User: The target is a transcriptional regulator from Methanobrevibacter: MNISSYRVKVMKTLKDEVKIPTVIVKDCDIVPNHISKVLSELKEVGAVECLNEEAKGRLYGLTDLGDEIVDNLAE

The starting binder is a nanobody: QVQLVESGGALVQPGGSLRLSCAASGFTARTFVSRWYRQAPGKEREWVAGMMPNPSKTSYEDSVKGRFTISRDDARNTVYLQMNSLKPEDTAVYYCNVGRGGQYWGQGTQVTVSS

The predicted pose of the binder on its target:
Amino acid sequence: MNISSYRVKVMKTLKDEVKIPTVIVKDCDIVPNHISKVLSELKEVGAVECLNEEAKGRLYGLTDLGDEIVDNLAE
Amino acid sequence: QVQLVESGGALVQPGGSLRLSCAASGFTARTFVSRWYRQAPGKEREWVAGMMPNPSKTSYEDSVKGRFTISRDDARNTVYLQMNSLKPEDTAVYYCNVGRGGQYWGQGTQVTVSS
Repeated sequence: MNISSYRVKVMKTLKDEVKIPTVIVKDCDIVPNHISKVLSELKEVGAVECLNEEAKGRLYGLTDLGDEIVDNLAE
Repeated sequence: QVQLVESGGALVQPGGSLRLSCAASGFTARTFVSRWYRQAPGKEREWVAGMMPNPSKTSYEDSVKGRFTISRDDARNTVYLQMNSLKPEDTAVYYCNVGRGGQYWGQGTQVTVSS
């Protein structure tokens, strides 16, 4: 599975709750060494954001833009 | 002018409750991630609670889960931290942090939990 499909999987798993990267990896069945890049790309475009920027175990969730993207994909 | 102003910090006995307020002006808080941090004397600042623009998406530091609740009143453009069952280890200056990437900070409000 390529990294572009990982972005879609990650956004979908964050639709209803915030998650740490290790949970995202497990829930999406993603190769673990790709998660940091995927999250960074989604954060750069404004689709995800971190709830606890300076804490261990950073939690990520969808922004309003991320929610809108997922809603349009789920159709 | 962008501003965040925390209030509601007080001296309270163990087991007590407080509600902190973070009034935002110059921008709309509901469009951003809202966060609360705290810093005890001589310690590093630590994250306490966070809420995505969607208020159903919240999370908490383990030591405050079940005791603290982050919320927002969009009409008042204000973020809250409801703190119940307070313990001496909750003593700290509490800071509100709002904005994409956490760009806006308040001045802090002192919470002291002591008998």

Where do they meet?

Advisor: The site runs from target E49 and L51 to T63, D64 and D67, and takes in K15 and V18. Binder R35 and W47 hold the L51 region, M52 lies against target G61 to T63, and binder K57 pairs with target D67. Numbering is sequential along each chain, not by an antibody scheme. All structures and binding outcomes here are computed rather than measured.

User: What do G50R and K57N do in CDR2?

Advisor: Predicted binding is about the same, so the start remains the reference, the best design so far. In a different pose, R50 forms a salt bridge with target E49, while N57 trades the bridge to target D67 for a hydrogen bond to D16. Gain and loss may cancel.

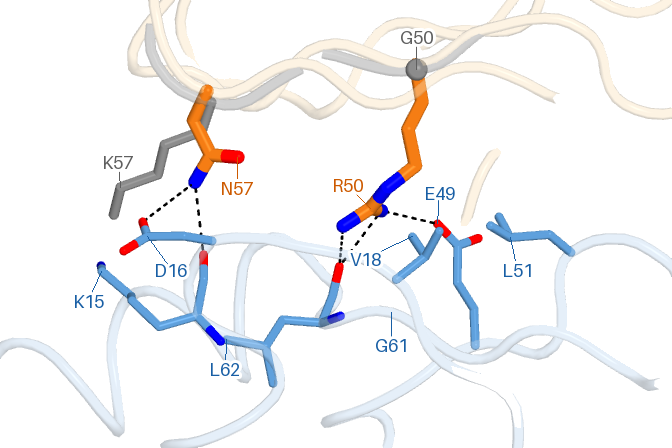
G50R and K57N near target D16, E49 and L51, with the old binder laid onto the new pose (old side chains gray, new orange, target blue). The close-ups each come from a single predicted structure, whose polar contacts are dashed; the text counts only contacts that most of the models share.

User: And R35L with M52Q?

Advisor: Predicted binding is much weaker, with no reliable pose. R35 in CDR1 normally pairs with target E49 and hydrogen-bonds to the C50 and L51 backbone, which leucine's side chain cannot do. Glutamine may also pack less well than M52.

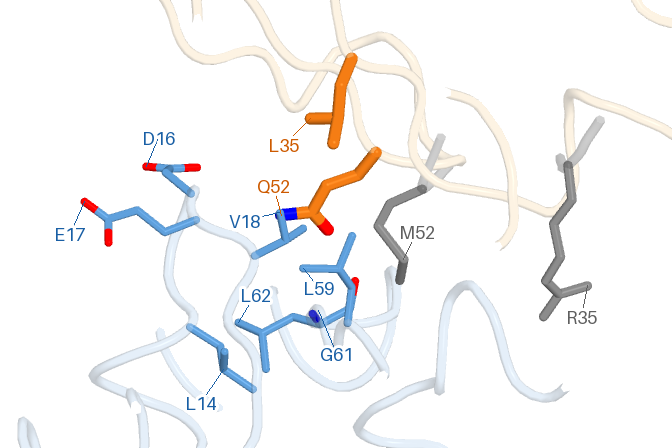
M52Q and R35L, with target V18, G61 and L62.

User: What about R35H with S59L?

Advisor: This also gives much weaker predicted binding, and no trustworthy placement. Histidine may be too short for all of R35's bonds, while leucine adds bulk where S59 only grazes target V18, L51 and L59.

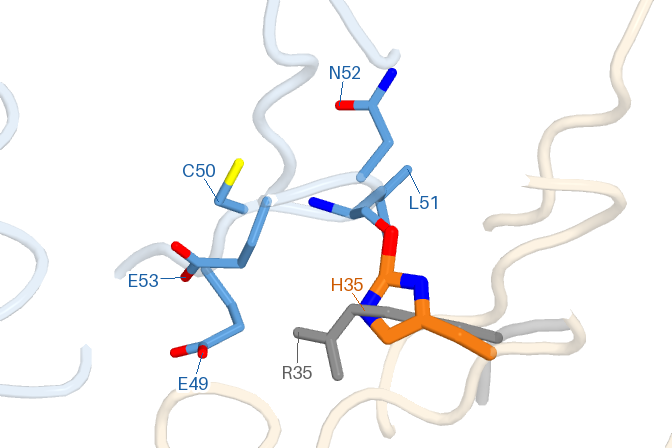
R35H beside target E49, C50 and L51.

User: How do P53E and T58H fare?

Advisor: Predicted binding is much stronger, and this variant becomes the reference. In CDR2, P53 hardly reaches target D64, whereas glutamate rests against T63 and D64. Binder position 58 stays peripheral. The added packing may outweigh the like charges, though neither mutation is tested alone.

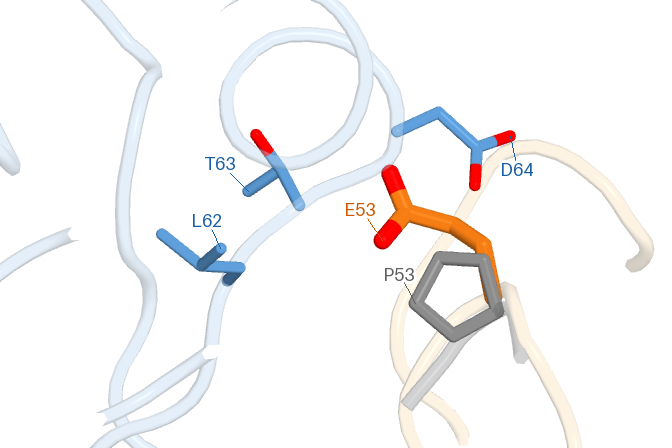
P53E beside target L62, T63 and D64.

User: What happens with R30S, S59P and G101K?

Advisor: Binding is predicted to be much weaker, and no dependable pose emerges. Serine cannot keep R30's salt bridge to target D64. Proline may distort CDR2, and lysine may disturb G101's backbone hydrogen bond from CDR3 to target E49.

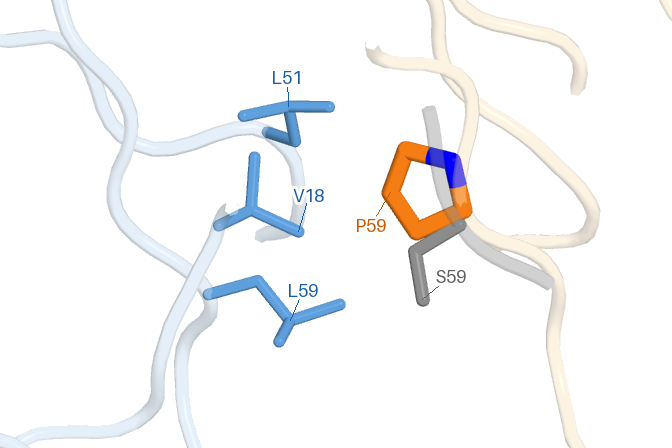
S59P near target V18, L51 and L59.

User: Suppose R35H comes with G50A?

Advisor: Predicted binding is weaker. H35 keeps the hydrogen bond to target L51's backbone but loses the one to C50. A50 adds packing on target L51, apparently too little to compensate, and binder R30 loses its salt bridge.

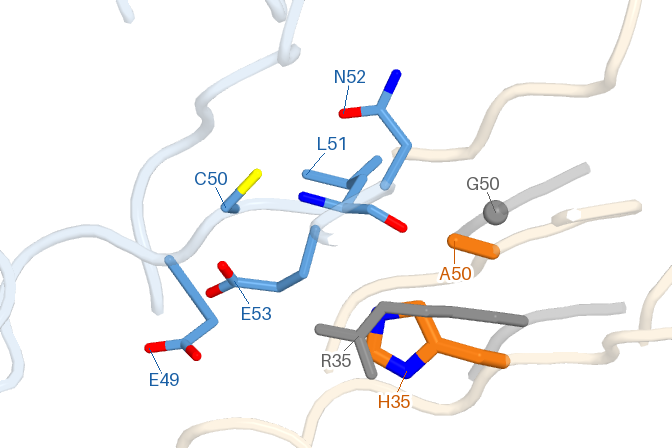
R35H and G50A near target C50 and L51.

User: And S59G with R100H?

Advisor: The pair gives stronger predicted binding and is carried forward. Both positions only skim the target before and after, and some contacts elsewhere disappear, including binder G101's bond to target E49. The contacts do not explain the gain.

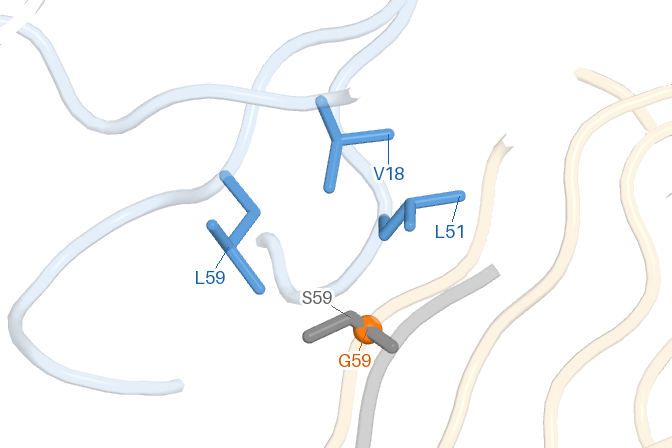
S59G near target V18, L51 and L59.

User: What do V33H and K57F do?

Advisor: They make predicted binding much weaker, leaving no credible pose. Phenylalanine cannot reproduce K57's salt bridge to target D67 or its hydrogen bonds to the K15 and L62 backbone. Histidine also puts a polar ring where V33 meets target E49.

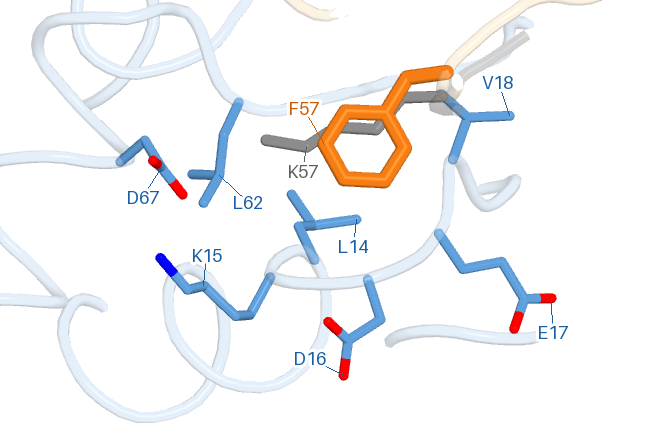
K57F near target K15, L62 and D67.

User: How about V33R with M52N?

Advisor: Again predicted binding is much weaker, with the pose unresolved. Arginine might pair with target E49 but may not fit valine's space. Short, polar asparagine probably cannot cover target L51, G61 and T63 as M52 does.

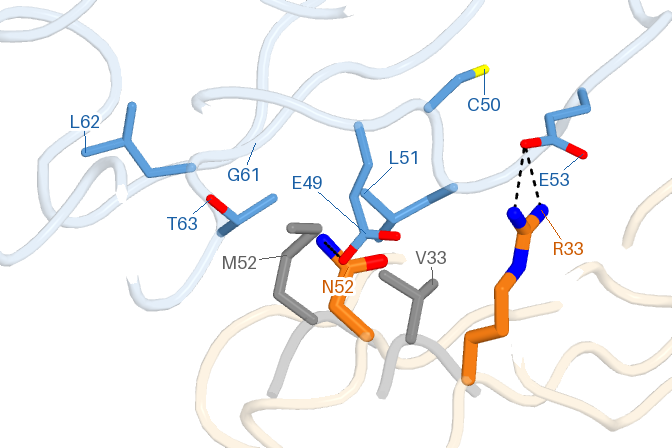
V33R and M52N near target E49, L51, G61 and T63.

User: What comes of T31S, F32Y and V33L in CDR1?

Advisor: Predicted binding is stronger, and all three join the reference. L33 keeps valine's contact with target E49 and also reaches L51, against which binder R35 packs again. Positions 31 and 32 make no lasting contact before or after, so leucine's longer nonpolar reach is a plausible but unisolated cause.

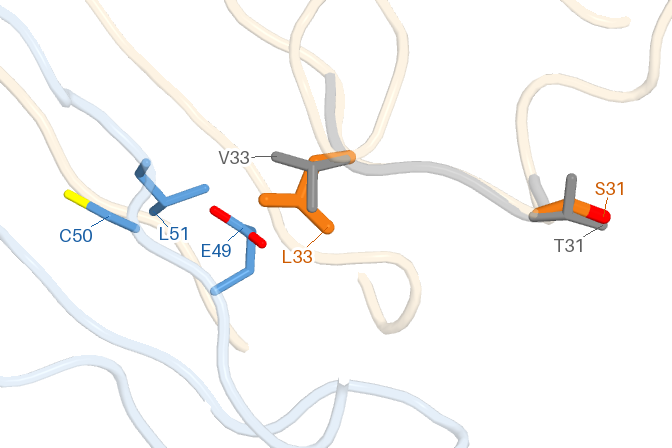
V33L and T31S, with target E49, C50 and L51.

User: And L33Y, S56A and H58K?

Advisor: Much weaker binding is predicted. Y33 touches target E49 but loses L51, suggesting that a ring fits less well than leucine. Binder positions 56 and 58 remain marginal. Binder R35 gains a salt bridge to target E49, but R30 loses its own to target D64.

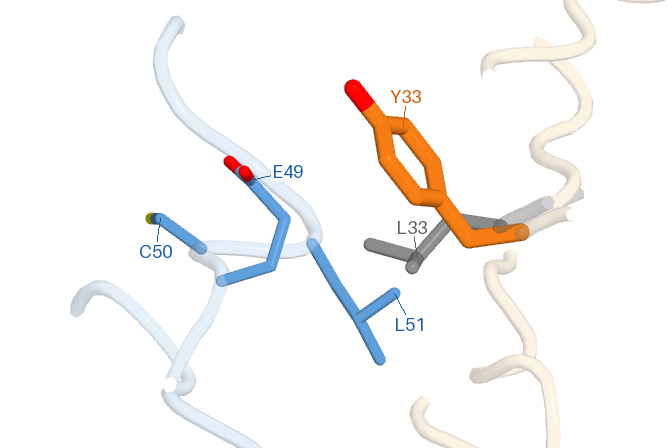
L33Y beside target E49, C50 and L51.

User: What about Y32R, E53R and H58I?

Advisor: Predicted binding is much weaker. R53 forms a salt bridge with target D64 but gives up glutamate's packing on T63 and hydrogen bond to D64's backbone. Binder R30 loses its bridge to that aspartate, so the arginines may compete, and binder K57 lets go of target K15. The other two positions still make little or no contact.

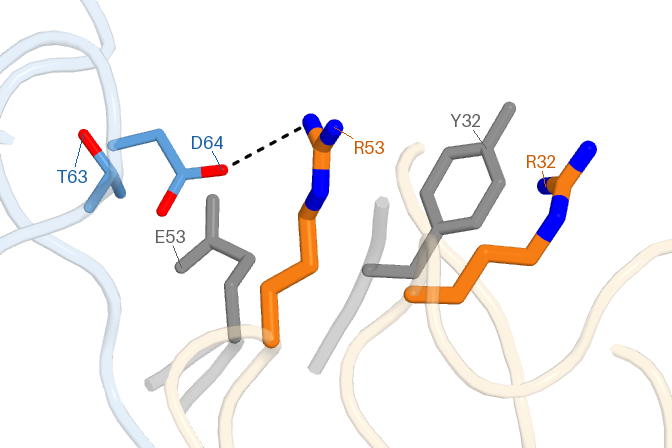
E53R and Y32R, with target T63 and D64.

User: How does R35Y with G59F do?

Advisor: It is much weaker in predicted binding, with no convincing pose. Tyrosine probably cannot match R35's bonds to the target C50 and L51 backbone, and phenylalanine may crowd target V18, L51 and L59.

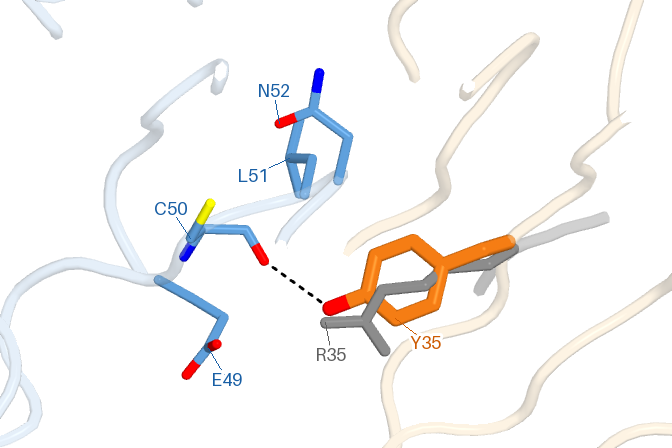
R35Y beside target E49, C50 and L51.

User: And R30S with L33K?

Advisor: Predicted binding comes out much weaker. K33 keeps leucine's packing and adds salt bridges to target E49 and E53. However, S30 loses target D64, and binder R35 loses its bond to target C50. The new charge pairs seem not to repay those losses.

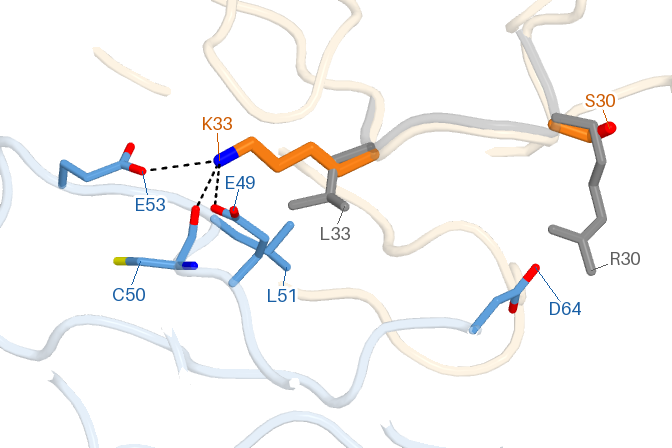
L33K and R30S near target E49, E53 and D64.

User: What do M51Y, E53Y and H58Y do?

Advisor: The three tyrosines give much weaker predicted binding. Y53 gains a hydrogen bond to target D67 but drops the one to D64's backbone, while Y51 and Y58 stay at the fringe. Binder R30, M52 and K57 each lose a contact, perhaps displaced by the added bulk.

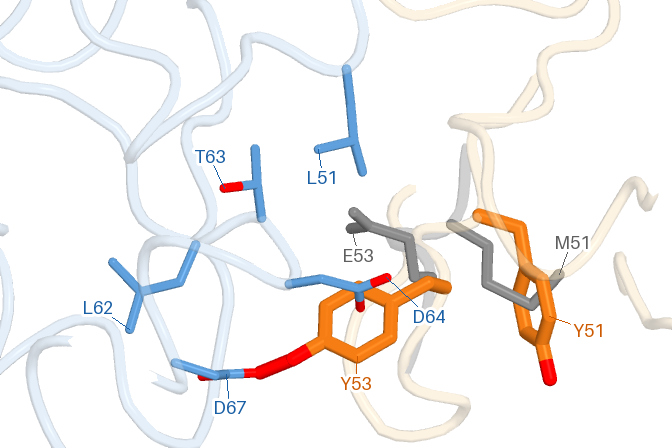
E53Y and M51Y near target L51, T63, D64 and D67.

User: What about L33Q, G50R and S56V?

Advisor: Binding is predicted to be much weaker, and the pose shifts. R50 again pairs with target E49, but Q33 leaves target E49 and L51 to hydrogen-bond with D64, and V56 loses serine's faint contact with target D16. Losing leucine's packing may contribute.

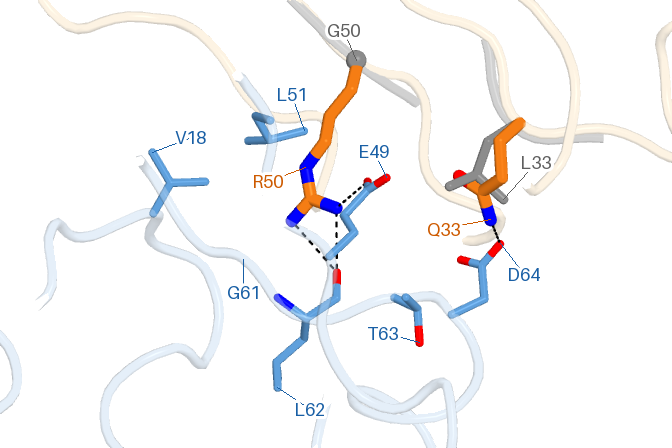
G50R and L33Q near target E49, L51 and D64, with the old binder laid onto the new pose.

User: Which design is best overall?

Advisor: The reference carrying T31S, F32Y, V33L, P53E, T58H, S59G and R100H, with much stronger predicted binding than the start: QVQLVESGGALVQPGGSLRLSCAASGFTARSYLSRWYRQAPGKEREWVAGMMENPSKHGYEDSVKGRFTISRDDARNTVYLQMNSLKPEDTAVYYCNVGHGGQYWGQGTQVTVSS

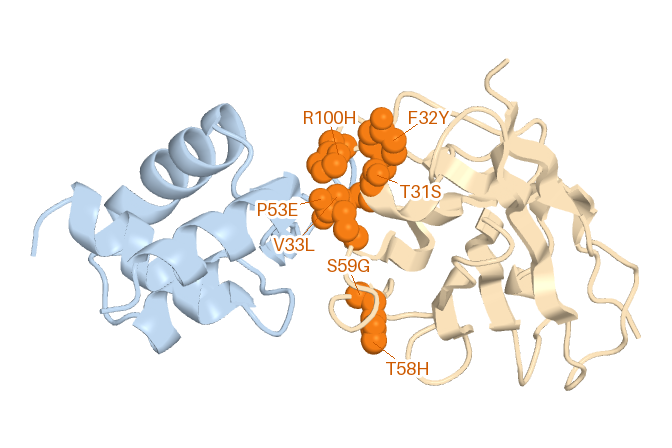
The final complex, with the target pale blue, the binder pale orange and side chains that differ from the start as orange spheres.

User: So what does this target want from a binder?

Advisor: The predictions favor nonpolar packing around target L51 from binder L33, M52 and framework W47, with R35 hydrogen-bonding to the target's C50 and L51 backbone. They also favor long, positive side chains at binder positions 30 and 57, paired with target D64 and D67. Glutamate suits binder position 53, lying against target T63 and D64 despite the like charge, and glycine is accommodated at binder position 59.

They disfavor variants that replace R30, R35 or M52, put rings or polar side chains at binder position 33, or add bulk at 59, although these mutations always come with others. Above all, they caution against gaining a salt bridge at the cost of existing packing, backbone hydrogen bonds or charge pairs.